# Shaping a nanobody against a thioredoxin family protein

The target is a thioredoxin family protein from Desulfobacterales, possibly one domain of it. Its site spans a cysteine-bearing segment, a nearby helix and neighbouring loops.

Target sequence: MGEPIEAEKPQGLEVKVLGPGCPNCEKLEQMVYQVMETENIIGSVEHVRDLEEIASYGLVGLPALVINGEVKSVGRFPRESQLRDWFEQAAVHGH

Starting nanobody: EVQLLESGGGLVQPGGSLRLSCAASGRVSNIYLMAWFRQAPGKERELVSEIYYDGSTNYADSVKGRFTISRDNSKNTLYLQMNSLKPEDTAVYYCNAIIRDGNFFLMYWGQGTLVTVSS

Predicted structure:
């Protein structure tokens, strides 16, 4: 893995969990934190509950997972291995 | 399998009033919230008001004191009473519903109803 470049966000992941308060919203957020800790990944995690922001993504289901502005999961609970792959690819490529 | 149909839009003079309706049909159980959005030409869609399953409400600052959201559970119908209308309220108004489906939510939209406030 290459050295992070602070001026851009290639190594600082922006992860958003979109959804109202729900058990799967909370589980997804917890899984995100756990994977980031296990993989030693630096980034931010926001649980977005604001309906206007959620609606701007044009989604048909919730919760949804957004990584660096890209929607990765909608209305489902991704496997931990899939989440790890997405995080590792995002950290290496920087976007 | 929920369908939302808005009605009540039209042309109105500034200072006038309109009442929008959104009839929900299909399997309309476990509604978590319903909301009104609007989209003016050339602008992004914005939240106008929302009403939750427990009756709590929220309004955009631009419509507070002028618009009132309400529901009639017996008819599965969402309303928006719009008073003191201004030209900037001109937009297509969309009904939105978030419905709990087990541990997840489904998000539904209506086709929209046009409101024109002409000076």

Every structure and binding outcome here comes from computation, not measurement. Numbering is sequential along each chain, without an antibody scheme, and residues belong to the binder unless marked as the target's.

Initially, framework residues Phe37, Leu47 and Trp109 meet the helix carrying target Leu51, Glu52 and Ala55. In CDR3, Phe105 and Met107 form backbone hydrogen bonds with target Leu62 and Val60, respectively. Each variant is made from and compared with the baseline, the best design so far.

## Around the three CDR loops

Is Tyr32→Ile predicted to bind more tightly than the starting design?

Result: No, far less tightly. Tyrosine rests against target Pro20, which isoleucine only grazes. A new hydrogen bond from Arg45 to the backbone of target Ala55 apparently cannot replace that ring-on-ring packing.

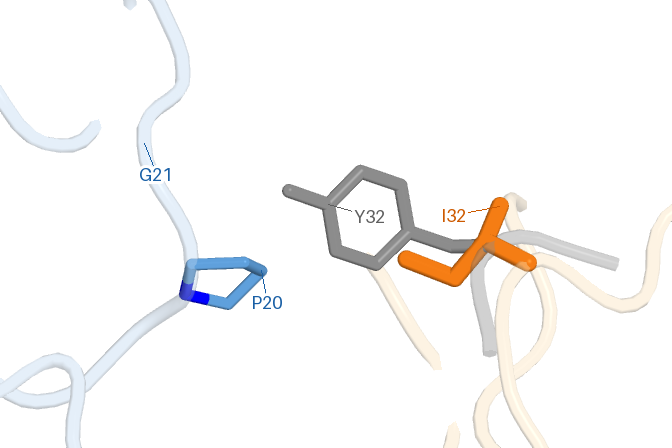
Tyr32→Ile beside target Pro20 and Gly21, with the old side chain gray, the new orange and the target blue. Throughout, dashed lines are the polar contacts of just the one model drawn; some don't hold up in repeat predictions, and the text doesn't count them.

Which way does predicted binding move with Thr57→Ile/Asn103→Gly?

Result: Upward, and both substitutions enter the baseline. Asn103 only brushes target Asn24, whereas Gly103 hydrogen-bonds to it through the backbone, perhaps helped by glycine's flexibility. Position 57 makes no lasting contact either way, but its contribution cannot be separated.

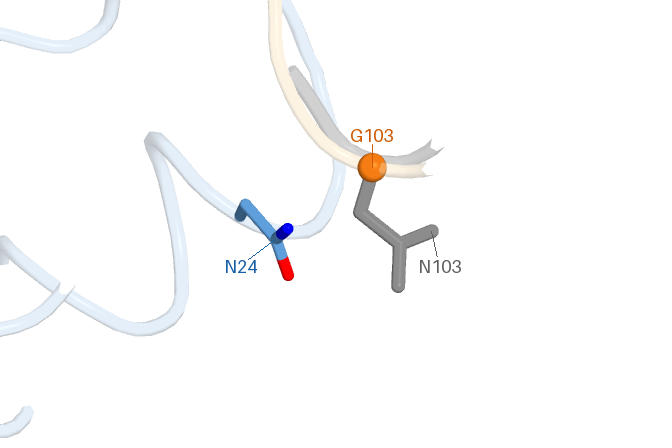
Asn103→Gly beside target Asn24.

Does Leu33→Phe gain or lose modelled affinity?

Result: It loses a great deal. Leucine sits against target Leu51, while the variant cannot be placed reliably on the target. The ring may be too bulky there.

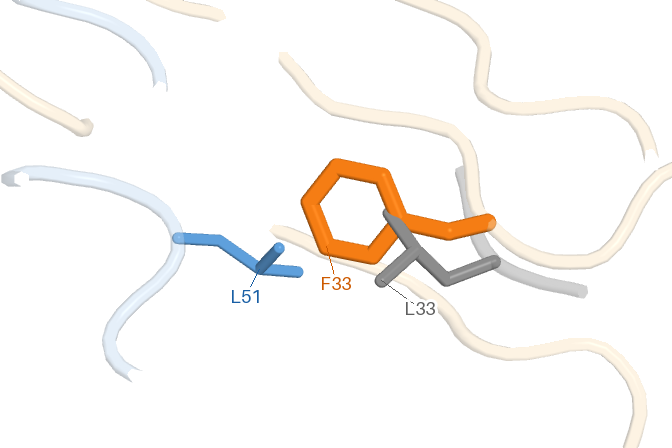
Leu33→Phe beside target Leu51.

Does Glu50→Trp/Gly103→Phe/Phe104→Leu lose predicted affinity?

Result: Yes, heavily. In the baseline, Glu50 skims target Leu51, Gly103 bonds to target Asn24, and Phe104 lies among target Asn24, Pro63, Gly75, Arg76 and Phe77. The variant has no trustworthy binding arrangement, and no single substitution can be blamed.

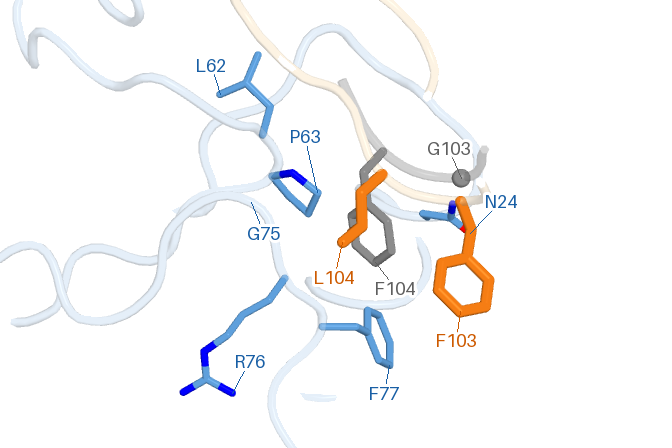
Gly103→Phe/Phe104→Leu near target Asn24, Pro63, Arg76 and Phe77.

What affinity change is expected for Tyr52→Arg?

Result: An increase, so Arg52 is carried forward. Tyrosine has no consistent partner, whereas the long, flexible arginine just reaches target Pro20 and Arg49. Such faint contacts do not fully explain the gain.

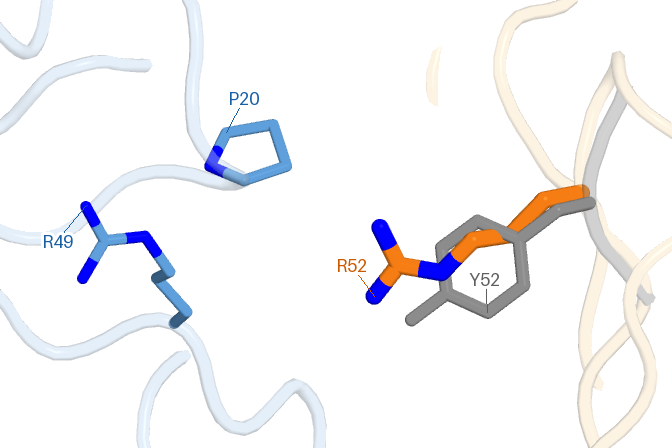
Tyr52→Arg near target Pro20 and Arg49.

## The target's Leu51 and its surroundings

Is Met107→Phe predicted to bind more tightly than the baseline?

Result: No, far less tightly. Phenylalanine retains methionine's contacts with target Val60 and Leu62, including the backbone bond, and adds target Leu51 and Ile54. The extra contacts leave the loss unexplained, though a rigid ring may fit less comfortably than a flexible chain.

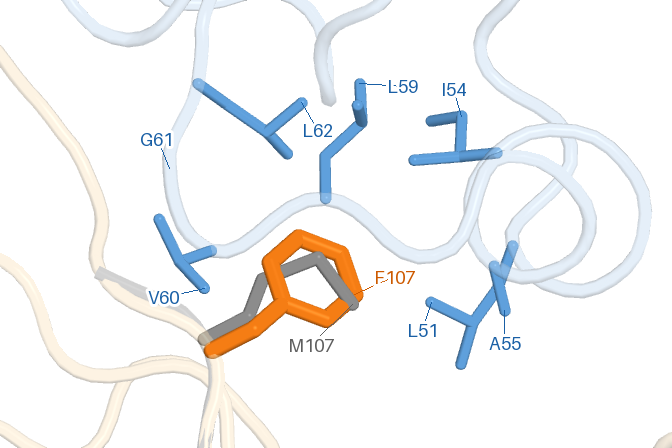
Met107→Phe among target Leu51, Ile54, Val60 and Leu62.

In which direction does computed binding move with Leu33→Tyr?

Result: Sharply downward. Tyrosine still meets target Leu51, but Phe37, Glu50 and Phe104 lose their packing against target Ala55, Leu51 and Asn24, respectively. The larger residue may shift the whole interface.

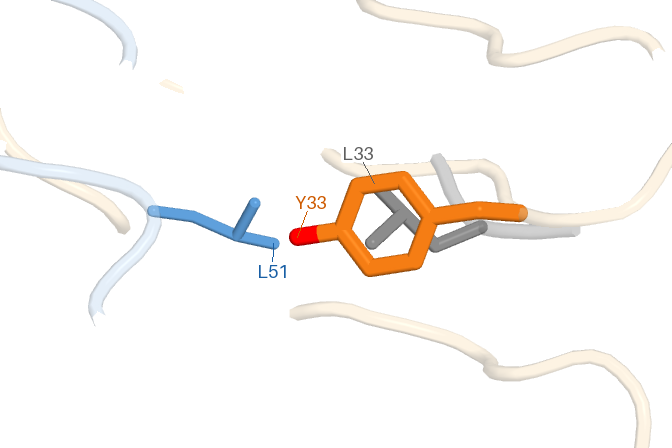
Leu33→Tyr beside target Leu51.

Does Leu33→Phe/Leu106→Ile gain or lose predicted affinity?

Result: It loses affinity. Residue 33 trades target Leu51 for target Pro20, and Tyr32 loses the hydrogen bond it makes to that proline's backbone in the baseline. Position 106 grazes target Val60 and Gly61 either way, so the ring, already unfavourable alone, is the likelier cause.

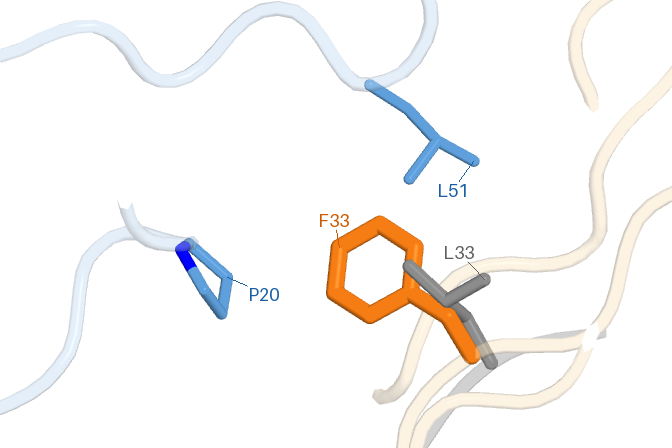
Leu33→Phe with target Pro20 and Leu51.

Going by the predictions, would we regret ordering Leu33→Ala/Arg52→Tyr/Gly103→Asp?

Result: Probably; binding is expected to be much worse. Ala33 no longer reaches target Leu51, which Tyr52 only brushes. Asp103 keeps the backbone bond to target Asn24 and packs there, while Phe104 loses that contact. Ile98 and Met107 pick up target Leu51 and Ile54, apparently without compensating. Shortening leucine and removing arginine may both matter.

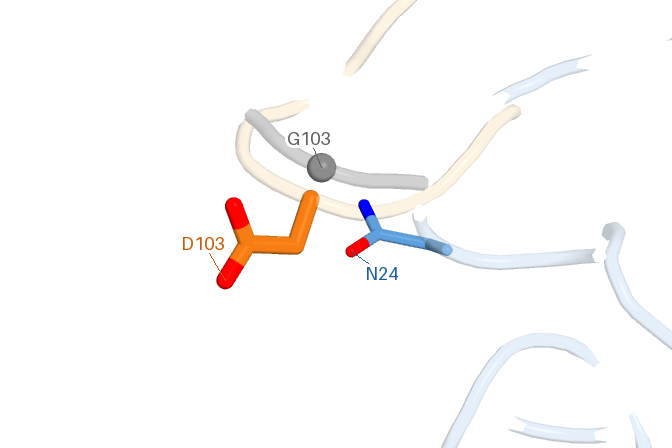
Gly103→Asp beside target Asn24.

## CDR1, CDR3 and the target's Pro20 region

Does Val28→Thr lose modelled affinity?

Result: No, it is essentially preserved, and the baseline keeps valine. Neither of these similarly sized side chains holds a contact with the target.

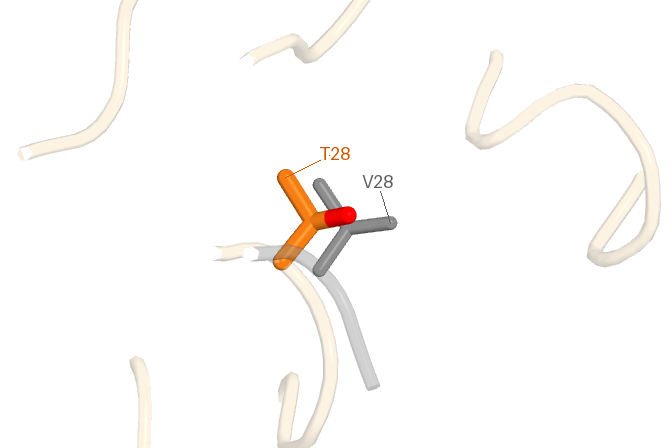
Val28→Thr, with no target residue near enough to draw.

What is the expected affinity change for Tyr32→Met/Phe104→Tyr?

Result: A decrease. Methionine gives up both the packing and the hydrogen bond to target Pro20. Tyr104 retains target Pro63, Gly75 and Arg76 but loses target Asn24 and Phe77. Either substitution could be responsible.

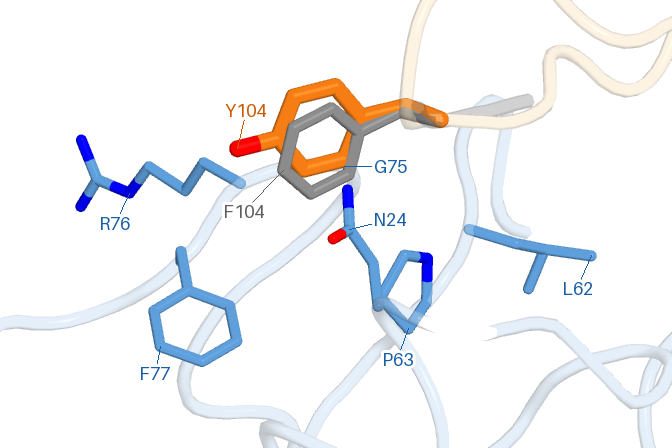
Phe104→Tyr among target Asn24, Pro63, Gly75, Arg76 and Phe77.

Would Arg52→Asn/Phe104→Tyr/Phe105→Tyr be an order to regret?

Result: Probably; predicted binding falls steeply. Asn52 lacks arginine's light contacts, and Tyr104 holds only target Gly75 and Arg76. Tyr105 keeps target Cys22 and Leu62 but loses target Pro20. The added hydroxyls may be hard to accommodate, though neither is tested alone.

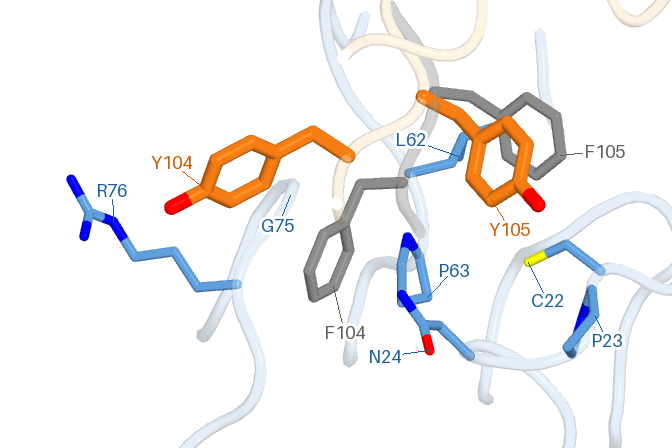
Phe104→Tyr/Phe105→Tyr near target Cys22, Leu62, Gly75 and Arg76.

Is Phe105→Gly computed to bind more tightly than the baseline?

Result: Yes, and it becomes the baseline. The ring's packing against target Pro20, Cys22 and Leu62 disappears, but the backbone bond to that leucine survives. Tyr32 now meets target Cys22, Ile98 meets target Pro20, and Arg52 hydrogen-bonds to the backbone of target Arg49. Glu46 also escapes the like charge of target Glu52. Removing bulk seems to let neighbours settle closer, outweighing the hydrogen bonds lost by Tyr32 and Gly103.

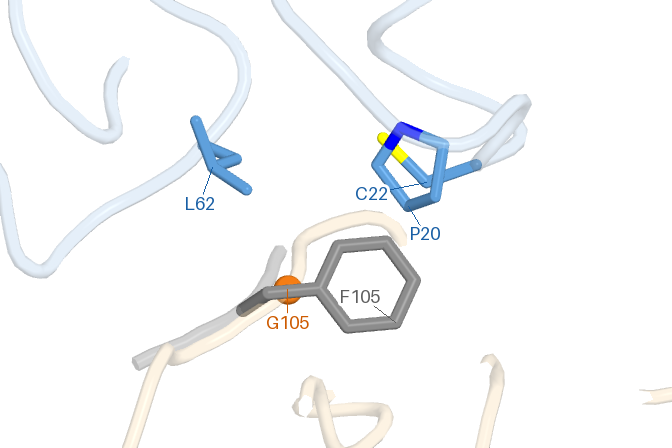
Phe105→Gly with target Pro20, Cys22 and Leu62.

## The CDR2 side

Which way does modelled binding move with Glu50→Ala?

Result: Far downward. Glutamate packs against target Leu51, presumably through its methylene groups, and alanine hardly reaches it. The new contacts of Tyr32, Arg52 and Ile98 vanish, and Glu46 again approaches target Glu52, suggesting that Glu50 helps seat the binder.

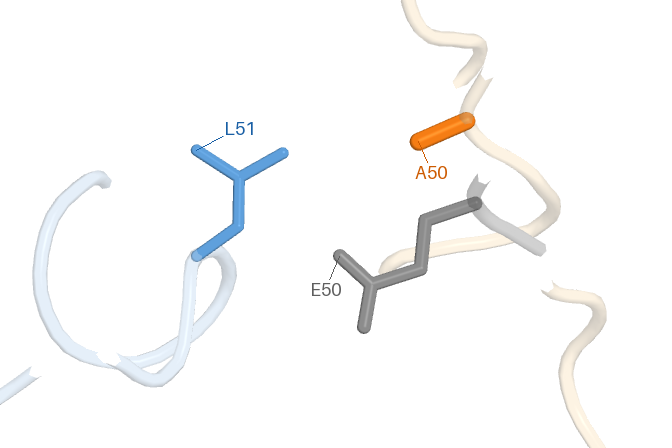
Glu50→Ala beside target Leu51.

Does Arg52→His gain or lose computed affinity?

Result: It loses affinity. Histidine, probably too short, drops the bond to the backbone of target Arg49. Tyr32 regains its hydrogen bond to target Pro20 but leaves target Cys22, and Ile98 comes off the proline.

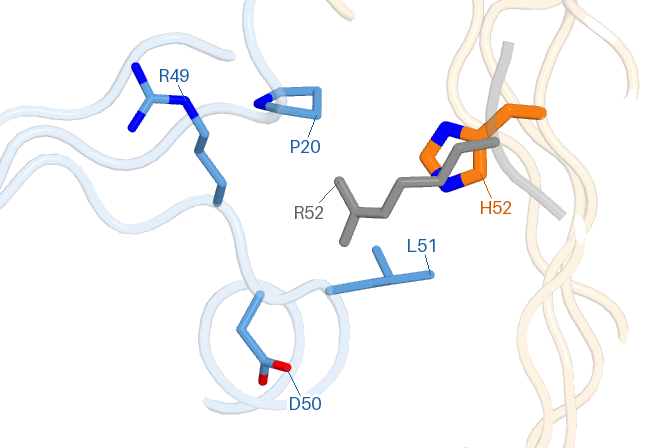
Arg52→His near target Pro20, Arg49, Asp50 and Leu51.

## Along the CDR3 backbone

Does Asn30→Gly/Tyr53→Asp/Gly105→Ala lose predicted affinity?

Result: No, it gains, and all three substitutions are kept. Alanine's methyl group reaches target Pro20 while the backbone bond to target Leu62 persists, although Phe104 loses its packing against that leucine. Positions 30 and 53 have no stable contacts before or after. Alanine is a plausible contributor, but its effect is not isolated.

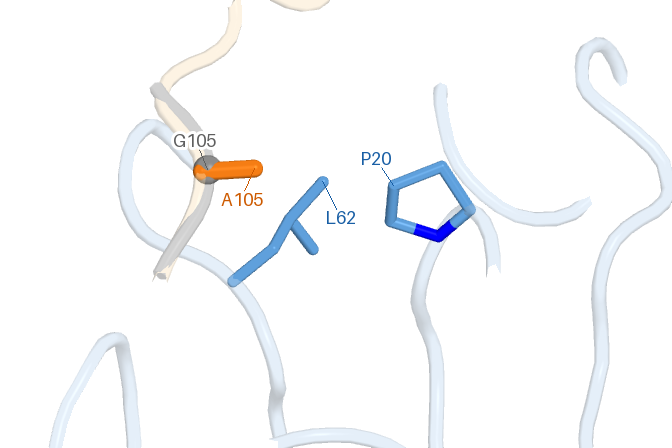
Gly105→Ala with target Pro20 and Leu62.

What affinity change should we expect from Gly103→Leu?

Result: None to speak of, so glycine stays. In this baseline Gly103 bonds backbone to backbone with target Asn24. Leucine preserves that bond and adds packing against target Pro23 and Asn24, to no evident benefit.

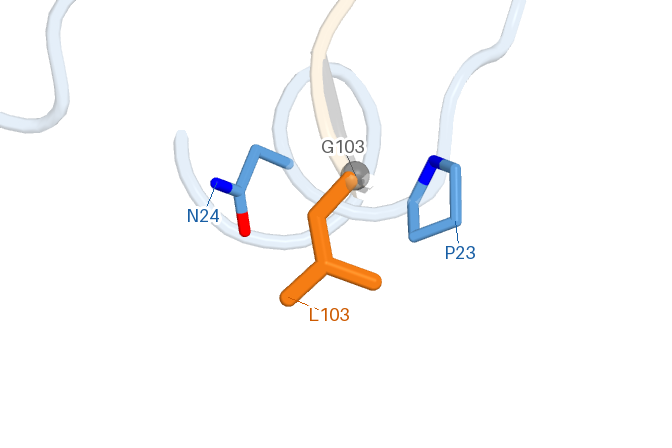
Gly103→Leu beside target Pro23 and Asn24.

Would we regret ordering Phe104→Asp/Met107→Glu?

Result: Probably; modelled binding is far worse. Phe104 had covered the patch around target Pro63, and Met107 had lain against target Ala55 and Val60. The variant finds no dependable placement, perhaps because burying carboxylates on largely nonpolar surfaces is costly.

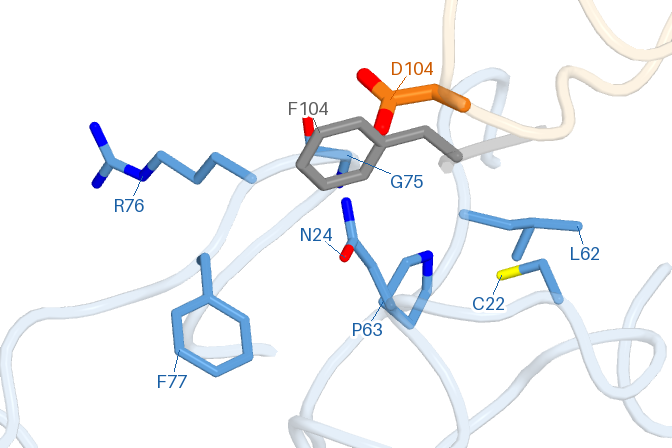
Phe104→Asp, laid onto the earlier design's pose, near target Asn24, Pro63, Gly75 and Arg76.

Is Gly103→Glu/Met107→Trp predicted to bind more tightly?

Result: No, far less tightly. Both backbone bonds remain. Glu103 adds packing against target Pro23 and a salt bridge to target Lys27, while Trp107 adds target Leu51 and Ile54. However, Ala105 loses target Pro20 and Leu106 loses target Val60. The earlier Phe107 result casts suspicion on the bulky ring.

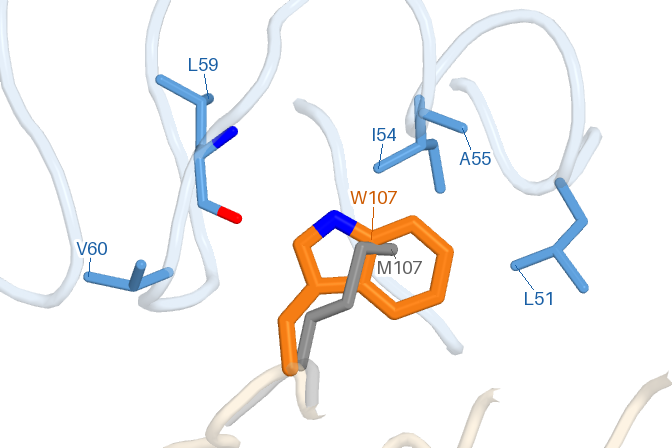
Met107→Trp among target Leu51, Ile54, Ala55 and Val60.

## The whole interface

The best design carries Asn30→Gly/Tyr52→Arg/Tyr53→Asp/Thr57→Ile/Asn103→Gly/Phe105→Ala. It is predicted to bind far better than the start, with a confidently modelled interface.

Final sequence: EVQLLESGGGLVQPGGSLRLSCAASGRVSGIYLMAWFRQAPGKERELVSEIRDDGSINYADSVKGRFTISRDNSKNTLYLQMNSLKPEDTAVYYCNAIIRDGGFALMYWGQGTLVTVSS

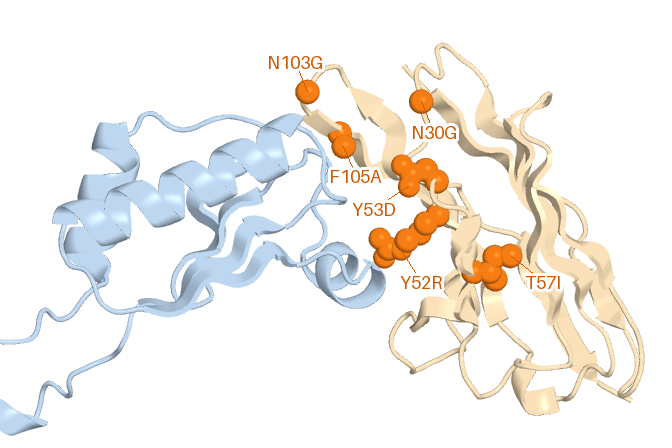
The final complex, with the target pale blue, the binder pale orange and side chains that differ from the start as orange spheres.

What does this target want? The predictions favor a CDR3 whose backbone bonds to target Asn24, Leu62 and Val60 through positions 103, 105 and 107. They favor phenylalanine at 104, a small residue at 105 and flexible methionine at 107, while 103 accepts glycine or leucine. Tyr32 and Ile98 cover target Pro20, and Arg52 supplies a long hydrogen-bond donor. Leu33 and Glu50 suit the region around target Leu51, with Phe37, Leu47 and Trp109 holding the same helix.

The predictions discourage aromatic rings at 33 or 107, removing the ring at 32, and shortening 50 or 52. Replacing Phe104 also fares poorly, though only tested in combination. On this surface, fit appears to matter more than added contacts.